# An antibody Fv at the loops and strands of a bacterial cupin

The surface this antibody covered was a patch of loops and adjoining strands on a bacterial cupin domain-containing protein. It mixed prolines, glycines and threonines with exposed acidic and basic side chains.

Target sequence: MMNRREVCSLLPLLALTKSWAANDQTLSSRTWPFDELQAKTSGGHTTRPVVNGKISTGEHVEVHETTLDPGEMPHAPHKHAHSEFWLIREGTVELTINGQTHRLGPGGVGLATGNDHHGIKNVGTTPANYFVVAIGNME

Starting Fv: VH: QVQLQESGPGLVKPSQTLSLTCSFSGFPLNTDAMGMGWIRQPSGKGLEWLAYIFWDDYKHYNPSLKSRLTISKDTSKNQVSLKITSVTAADTAVYFCARLTPKGVDYWGQGTLVTVSS VL: DIQMTQSTSSLSASVGDRVTITCRASQRIRNYLAWYQQKPGKAVKLLIYYASKLYSGVPSRFSGSGSGTDYTLTISSLQQEDFATYFCQQNYRFPITFGQGTKLEIK

Predicted complex (target, then binder):
């Protein structure tokens, strides 16, 4: 019988993010060529989900790629118990963590640990592209 | 009224450093999604972007020239400057000050000719 | 780097003609494409941004179209003041890059 851990912590995320149901099965090894990633465009950003599930050591991992138009944010700044990395591939973003801002260009990396208040905005003149790797239980 | 005005040396000898200054008016350099920078055009040739700088000092350089370029700003004087080291005849061009936005380069200076010659 | 190609280096036309200038990107640029007009002795002018949007103060006889990798500037009824060199430019990714230009000459 599959264990249904609902992450109803999706609540009141105003921004209508469509939540992925947590998957209790351990993720299998595989690769994802860019052309296999399904783009979902909403307003000024595009998200390409990669994985959302447990790895072999039991941690929950969610990965997606985001393309973000100039001046846009994917959602309002927020916080949650799991930690997140941003791995900047293209463009220029401003990552805000607990009220402090950091400008990152291609190759830049950010980390917000659990319960840090964080947000990201494209502050450049060209589209930005980055991966998000979220680690930890998804309340 | 937005205005961009280049100032440069006119003539520079090979192997020396080329220095350019752009004075701008009609706007402050203090907003996201706006950079000031430099584009050049050799005689009879296309346009080549060189560098941009944002209000918070974040910089973009053309990677083919990056080792020779330094862009800087003086916000109190509304100026952006470019240095190109170790110039050769290939650096002879008209140099334009430019304002970069998400719409592209929305304002250009008139350009200043720099000739690299012995 | 994204290369921008304008396959026609010069074009002759008469006042009143409809003129089309093309530009191709080496990869998809999601309409982050601008068109500029350059005349000797004058500042370069932005005409079109985001492939098809007319910049403020630009006459409505100018229009832009295209998507993906292929883009077009059209002048619907050429005027005497439109004889100039026209450049495309991608604003999708640094380094920003320009087409080689198309010189529009009076016939």
């Amino acid at each position: 019988m599959m264990n249904r851990r609902e992450v109803c912590s999706l609540l009141p995320l105003l921004a209508l993010t469509k939540s992925w149901a947590a998957n209790d099965q351990t993720l299998s090894s595989r690769t994802w060529p860019f052309d296999e990633l399904q783009a979902k465009t909403s307003g000024g950003h595009t998200t390409r989900p990669v994985v959302n599930g447990k790895i072999s050591t039991g941690e929950h991992v969610e990965v997606h790629e985001t393309t973000l138009d100039p001046g846009e944010m994917p959602h309002a700044p927020h916080k949650h118990a799991h930690s997140e990395f941003w791995l900047i591939r293209e463009g220029t973003v401003e990552l805000t963590i607990n009220g402090q801002t950091h400008r990152l260009g291609p190759g830049g990396v950010g980390l917000a640990t659990g319960n840090d208040h964080h947000g990201i905005k494209n502050v450049g003149t060209t589209p930005a592209n980055y991966f998000v790797v979220a680690i930890g239980n998804m309340e | 009224q937005v205005q961009l005005q280049e100032s440069g040396p006119g003539l520079v000898k090979p192997s020396q450093t080329l220095s350019l200054t752009c004075s701008f008016s009609g706007f402050p350099l203090n907003t996201d999604a706006m950079g000031m920078g430099w584009i050049r055009q050799p005689s009879g040739k296309g346009l080549e972007w060189l560098a941009y700088i944002f209000w918070d000092d974040y910089k973009h350089y053309n990677p083919s020239l990056k080792s020779r370029l330094t862009i800087s700003k003086d916000t109190s004087k509304n100026q952006v400057s470019l240095k190109i080291t170790s110039v050769t005849a290939a650096d002879t061009a008209v140099y334009f000050c430019a304002r970069l936005t998400p719409k592209g380069v929305d304002y250009w200076g008139q350009g200043t000719l720099v000739t690299v010659s012995s | 780097d994204i290369q921008m190609t304008q396959s026609t280096s010069s074009l002759s036309a008469s006042v009143g003609d409809r003129v089309t200038i093309t530009c191709r990107a080496s990869q998809r640029i999601r309409n982050y494409l601008a068109w500029y007009q350059q005349k000797p002795g004058k500042a370069v002018k932005l005409l079109i941004y985001y492939a098809s949007k007319l910049y403020s103060g630009v006459p409505s006889r100018f229009s832009g179209s295209g998507s993906g990798t292929d883009y077009t500037l059209t002048i619907s009824s050429l005027q005497q003041e439109d004889f100039a060199t026209y450049f495309c430019q991608q604003n999708y990714r640094f380094p920003i890059t320009f087409g080689q230009g198309t010189k529009l000459e009076i016939k």

All structures and binding effects described here were computed, and none was measured. A script chose each swap and applied it to the current lead, meaning the best design up to that point. Binder residues carry H: or L: for the heavy or light chain, and target residues have no prefix. Numbering runs sequentially along each chain and follows no antibody scheme.

## CDR-H2 and CDR-L3

In terms of predicted binding, H:H60V in CDR-H2 was a large step backward from the starting design. H:His60 had only grazed the target's Thr92, yet with valine there the Fv could not be placed reliably on the target. So light a contact did not explain so large a loss.

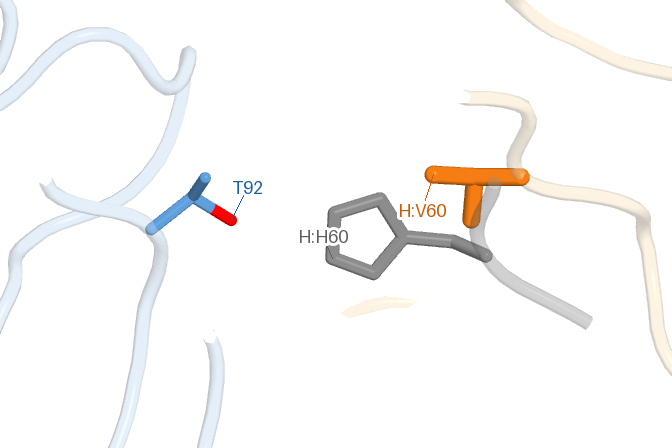
H:H60V beside Thr92, with the old side chain in gray, the new one in orange and the target in blue. Throughout, dashed lines are the polar contacts of just the one model drawn; the discussion ignores those that don't recur across predictions.

With H:Y58R included in the same loop, the binder was expected to underperform the current lead. H:Tyr58 had rested against Thr92 and Arg103. Arginine kept the Thr92 contact and hydrogen-bonded to the Val123 backbone, but put a positive charge next to Arg103. That repulsion probably outweighed the gains, which included a new salt bridge from H:Asp32 to Arg103.

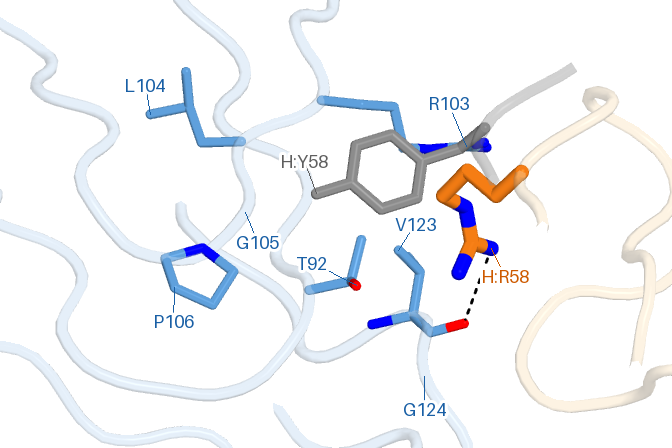
H:Y58R with target residues including Thr92, Arg103 and Val123.

Introduced into CDR-L3, L:Y92H gave a predicted affinity that was badly compromised. L:Tyr92 had lain against Pro127, a common and favorable pairing of aromatic and proline rings. The histidine variant yielded no dependable model of the complex, suggesting that a smaller, more polar ring was a poor substitute.

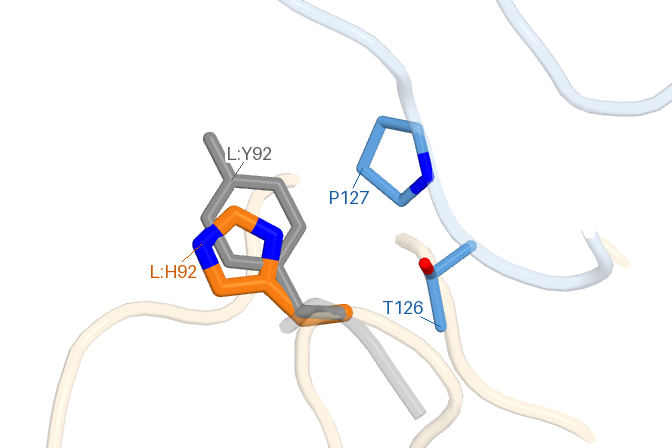
L:Y92H next to the target's Thr126 and Pro127.

Modelled binding after L:F94L, also in CDR-L3, was on par with that of the current lead. L:Phe94 had packed against Thr126, which leucine only brushed, so that contact seemed dispensable. H:Asp32 also switched its salt bridge from Lys121 to Arg103. The starting design remained the lead.

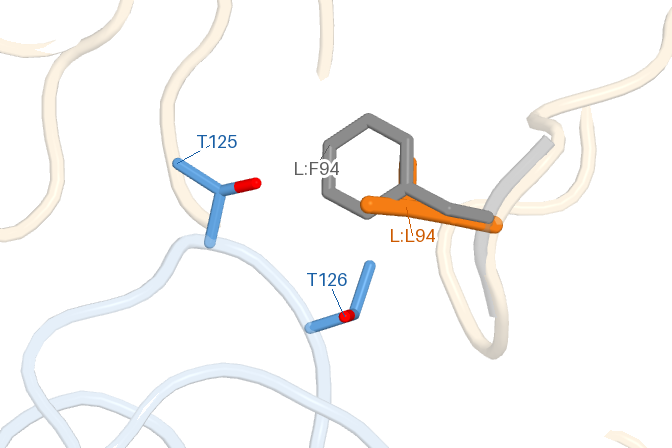
L:F94L beside the target's Thr125 and Thr126.

With H:Y58F in CDR-H2, computed binding came out stronger, and this variant became the current lead. Without its hydroxyl, the ring still covered Thr92 and Arg103 and now reached Leu104 and Gly105 too. A fully nonpolar ring probably settled more easily onto this stretch. H:Asp32 again moved from Lys121 to Arg103, but the same switch had brought no benefit in the previous variant.

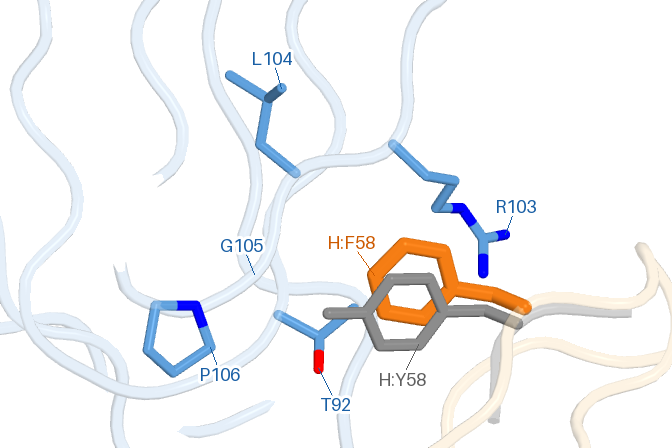
H:Y58F with Thr92 and the target stretch from Arg103 to Pro106.

## The light chain near Asp69 and Glu90

For predicted binding, L:R30L in CDR-L1 was a major setback relative to the current lead. L:Arg30 had formed a salt bridge with Asp69, whereas leucine had no charge to offer and found no lasting partner. H:Phe58 also slipped off Gly105. Losing the charge pair was the most direct explanation.

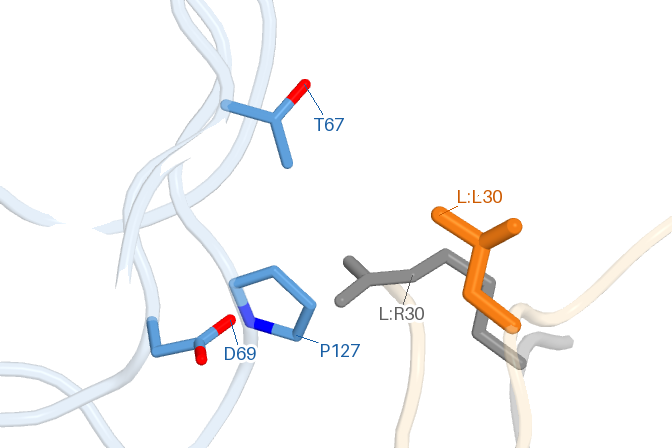
L:R30L with the target's Thr67, Asp69 and Pro127.

As long as it carried L:F94E in CDR-L3, the binder was predicted to fall far short of the current lead. In that lead, L:Phe94 only skimmed Glu90, Thr125 and Thr126. With glutamate, no convincing bound arrangement emerged. Since leucine had been tolerated earlier, the likely problem was a negative charge near Glu90 more than the missing ring.

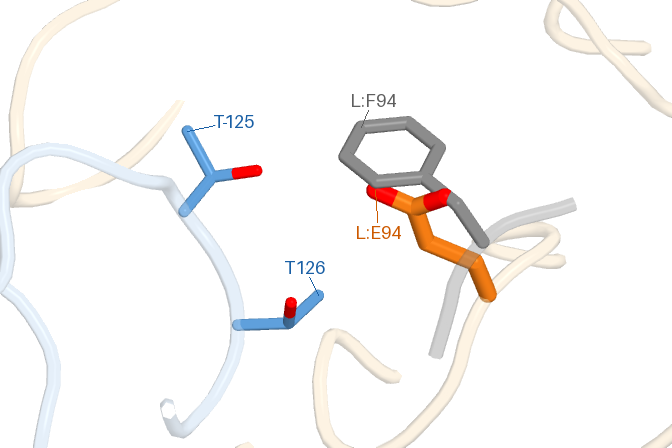
L:F94E beside the target's Thr125 and Thr126.

## CDR-H3 and CDR-H1

Placed in CDR-H3, H:L100F improved the computed affinity, and it joined H:Y58F in the current lead. H:Leu100 had packed against Thr125, while phenylalanine made only glancing contact there. The gains appeared in CDR-H2, where H:Tyr52 hydrogen-bonded to Thr125 and H:Phe54 spread onto Thr92 and Gly124. L:Arg93 also moved clear of the like-charged Arg89. The larger side chain may therefore have helped indirectly, by adjusting how neighboring loops met the target.

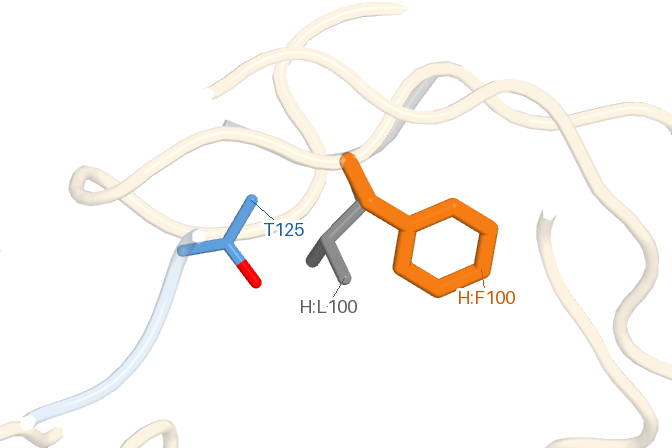
H:L100F next to the target's Thr125.

Predicted binding after H:P28L in CDR-H1 was far worse than that of the current lead. Neither proline nor leucine made a persistent contact with the target, but H:Phe54 lost its packing against Thr125, and L:Phe94 came away from Gly91. Proline restricts the backbone, so it may have held the loop in a useful shape, although the contacts alone could not establish that.

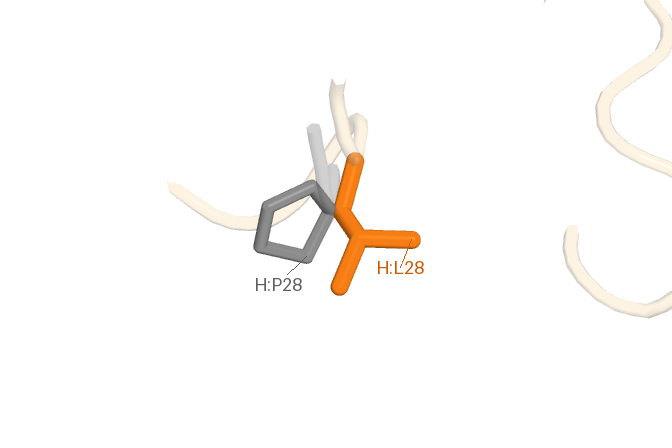
H:P28L, with no target residue close enough to be drawn.

## Around Gly91, Thr92 and Arg103

With H:H60V, now tried on the updated lead, modelled binding came out much weaker. By this stage H:His60 in CDR-H2 was hydrogen-bonded to Thr92, a bond that valine's side chain cannot make. CDR-H1 suffered as well: H:Asp32 lost its Arg103 salt bridge and Val123 packing, and H:Ala33 lost its backbone hydrogen bond to Val123. New packing of H:Ala33 against Val123, H:Tyr52 against Thr125 and H:Phe54 against Arg103 apparently could not replace those polar links.

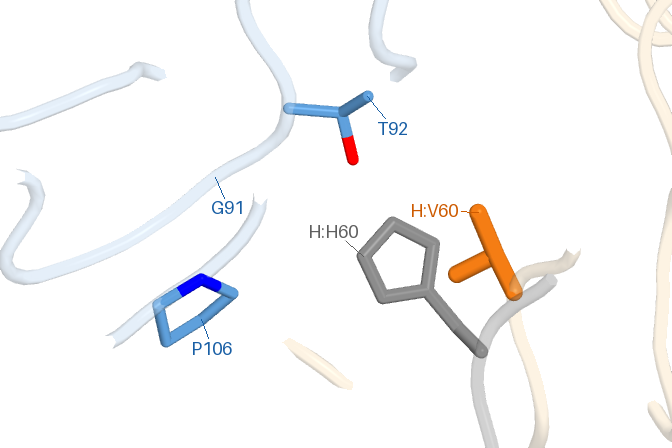
H:H60V with the target's Gly91, Thr92 and Pro106.

In terms of computed binding, L:F94D in CDR-L3 was a long step back from the current lead. L:Phe94 had been resting on Gly91, and the aspartate variant had no trustworthy placement on the target. This echoed the glutamate result and supported the inference that a carboxylate was unwelcome so close to Glu90.

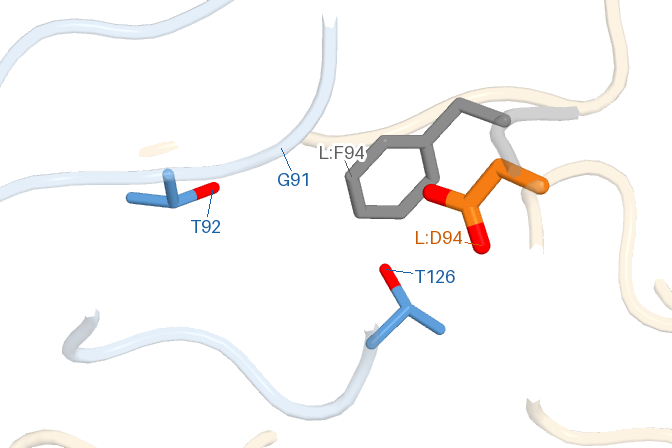
L:F94D with the target's Gly91, Thr92 and Thr126.

With H:F54L included in CDR-H2, the binder was expected to trail the current lead by a wide margin. H:Phe54 had covered Thr92, Gly124 and Thr125, while leucine merely brushed Thr92, Arg103 and Val123. L:Phe94 also left Gly91, and L:Arg93 drew near Arg89. Glycine leaves the backbone exposed, and a flat ring probably lay across that surface better than a branched side chain could.

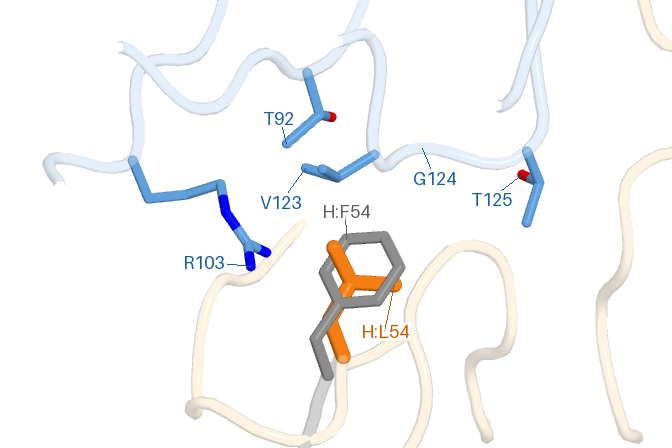
H:F54L with Thr92, Arg103 and the target loop from Val123 to Thr125.

Introduced into the same loop, H:F58H sharply reduced the predicted affinity. Histidine held on to Thr92 but gave up the packing that H:Phe58 had made with Arg103, Leu104 and Gly105. Once more, L:Phe94 lost Gly91 and L:Arg93 approached Arg89. Aromatic character alone seemed insufficient when the ring was smaller and more polar.

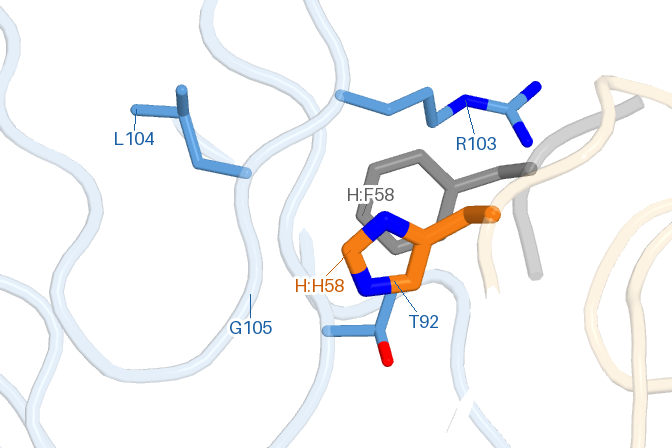
H:F58H with the target's Thr92, Arg103, Leu104 and Gly105.

Modelled binding after H:F58D was far poorer than that of the current lead. Aspartate might look like a natural partner for Arg103, but no reliable complex was obtained. Its short, charged side chain presumably could not replace the broad contact of H:Phe58 with Thr92 and the stretch from Arg103 to Gly105. Taken together, the swaps at this position pointed to nonpolar packing as its main job.

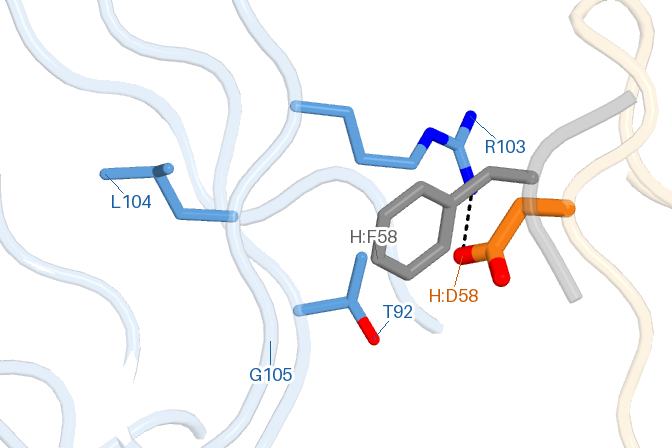
H:F58D with the target's Thr92, Arg103, Leu104 and Gly105.

## Along the loop from Thr125 to Pro127

With H:G35A in CDR-H1, predicted binding came out stronger, and the swap was carried into the current lead. H:Gly35 had been in marginal contact with Thr125, alanine made no consistent target contact, and H:Phe54 lost its packing against Thr92. The contacts therefore did not explain the gain. Alanine may have stiffened the backbone or filled a small space within the Fv.

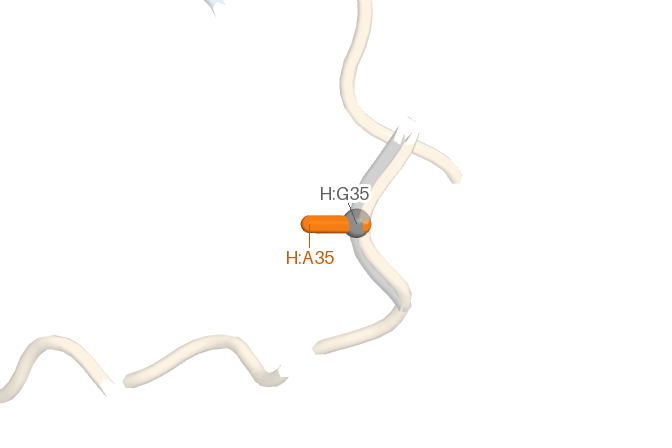
H:G35A, with no target residue near enough to be shown.

For computed binding, L:N91S in CDR-L3 was a large step down from the current lead. L:Asn91 had hydrogen-bonded to the Thr125 backbone, and with serine the position of the Fv became uncertain. Serine can form hydrogen bonds too, but it is shorter and may not have spanned the gap.

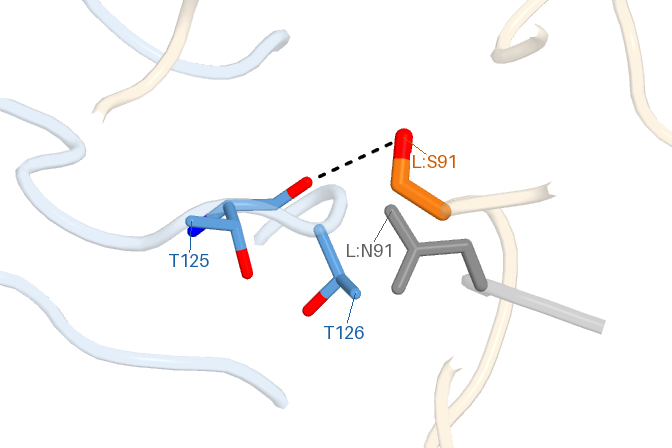
L:N91S beside the target's Thr125 and Thr126.

As long as L:Y92E was present in that loop, the binder was predicted to lag far behind the current lead. Glutamate only skimmed Thr126 and Pro127, where L:Tyr92 had packed against the proline, and neighboring L:Arg93 lost its salt bridge to Glu90. Together with the histidine variant, this suggested that Pro127 was best met by a large aromatic face.

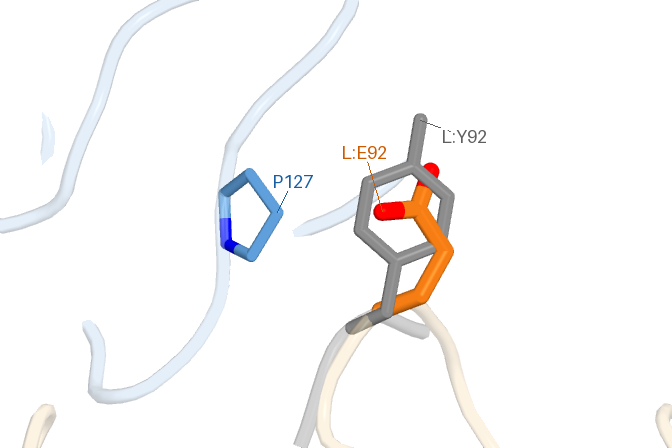
L:Y92E next to the target's Pro127.

## The interface as a whole

The best design combined H:Y58F, H:L100F and H:G35A with an unchanged light chain. Its predicted binding was far better than that of the starting Fv, and its interface was modelled with confidence.

Final Fv: VH: QVQLQESGPGLVKPSQTLSLTCSFSGFPLNTDAMAMGWIRQPSGKGLEWLAYIFWDDFKHYNPSLKSRLTISKDTSKNQVSLKITSVTAADTAVYFCARFTPKGVDYWGQGTLVTVSS VL: DIQMTQSTSSLSASVGDRVTITCRASQRIRNYLAWYQQKPGKAVKLLIYYASKLYSGVPSRFSGSGSGTDYTLTISSLQQEDFATYFCQQNYRFPITFGQGTKLEIK

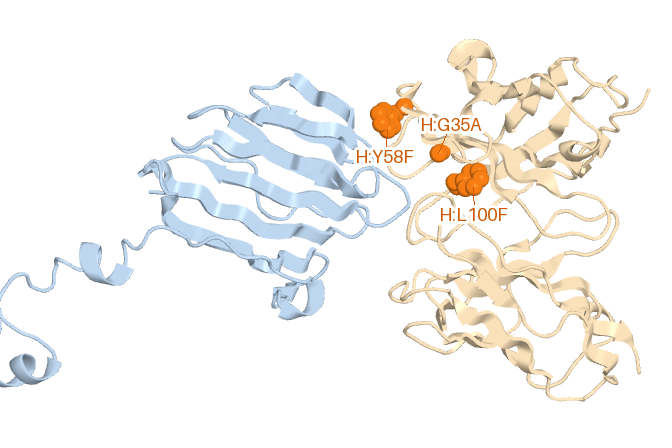
The final complex, with the target in pale blue, the binder in pale orange and the side chains from H:G35A, H:Y58F and H:L100F as orange spheres.

On the heavy chain, the predictions favored broad, nonpolar rings: H:Phe58 over Thr92 and the stretch from Arg103 to Gly105, and H:Phe54 over Gly124 and Thr125. They also favored H:His60 as a hydrogen-bonding partner for Thr92. Behind the contact surface, H:Phe100, H:Ala35 and H:Pro28 were preferred, probably for how they shaped the loops.

On the light chain, the predictions favored a positive charge at L:Arg30 facing Asp69, an amide at L:Asn91 reaching the Thr125 backbone, and a large aromatic at L:Tyr92 against Pro127. The site of L:Phe94 accepted either phenylalanine or leucine.

Other contacts in the final model were never tested by a swap. These included salt bridges from H:Asp32 and H:Asp56 to Arg103 and from L:Arg93 to Glu90, along with the packing of H:Pro102 and L:Tyr32 against Pro70.

The predictions argued against replacing H:Phe58 with a charged or polar residue, putting an acid in place of L:Tyr92 or L:Phe94, shrinking the rings of H:Phe54 or L:Tyr92, and trading a salt bridge or hydrogen bond for an aliphatic side chain. Overall, they favored flat rings laid over this target's small residues, with well-matched polar partners around them.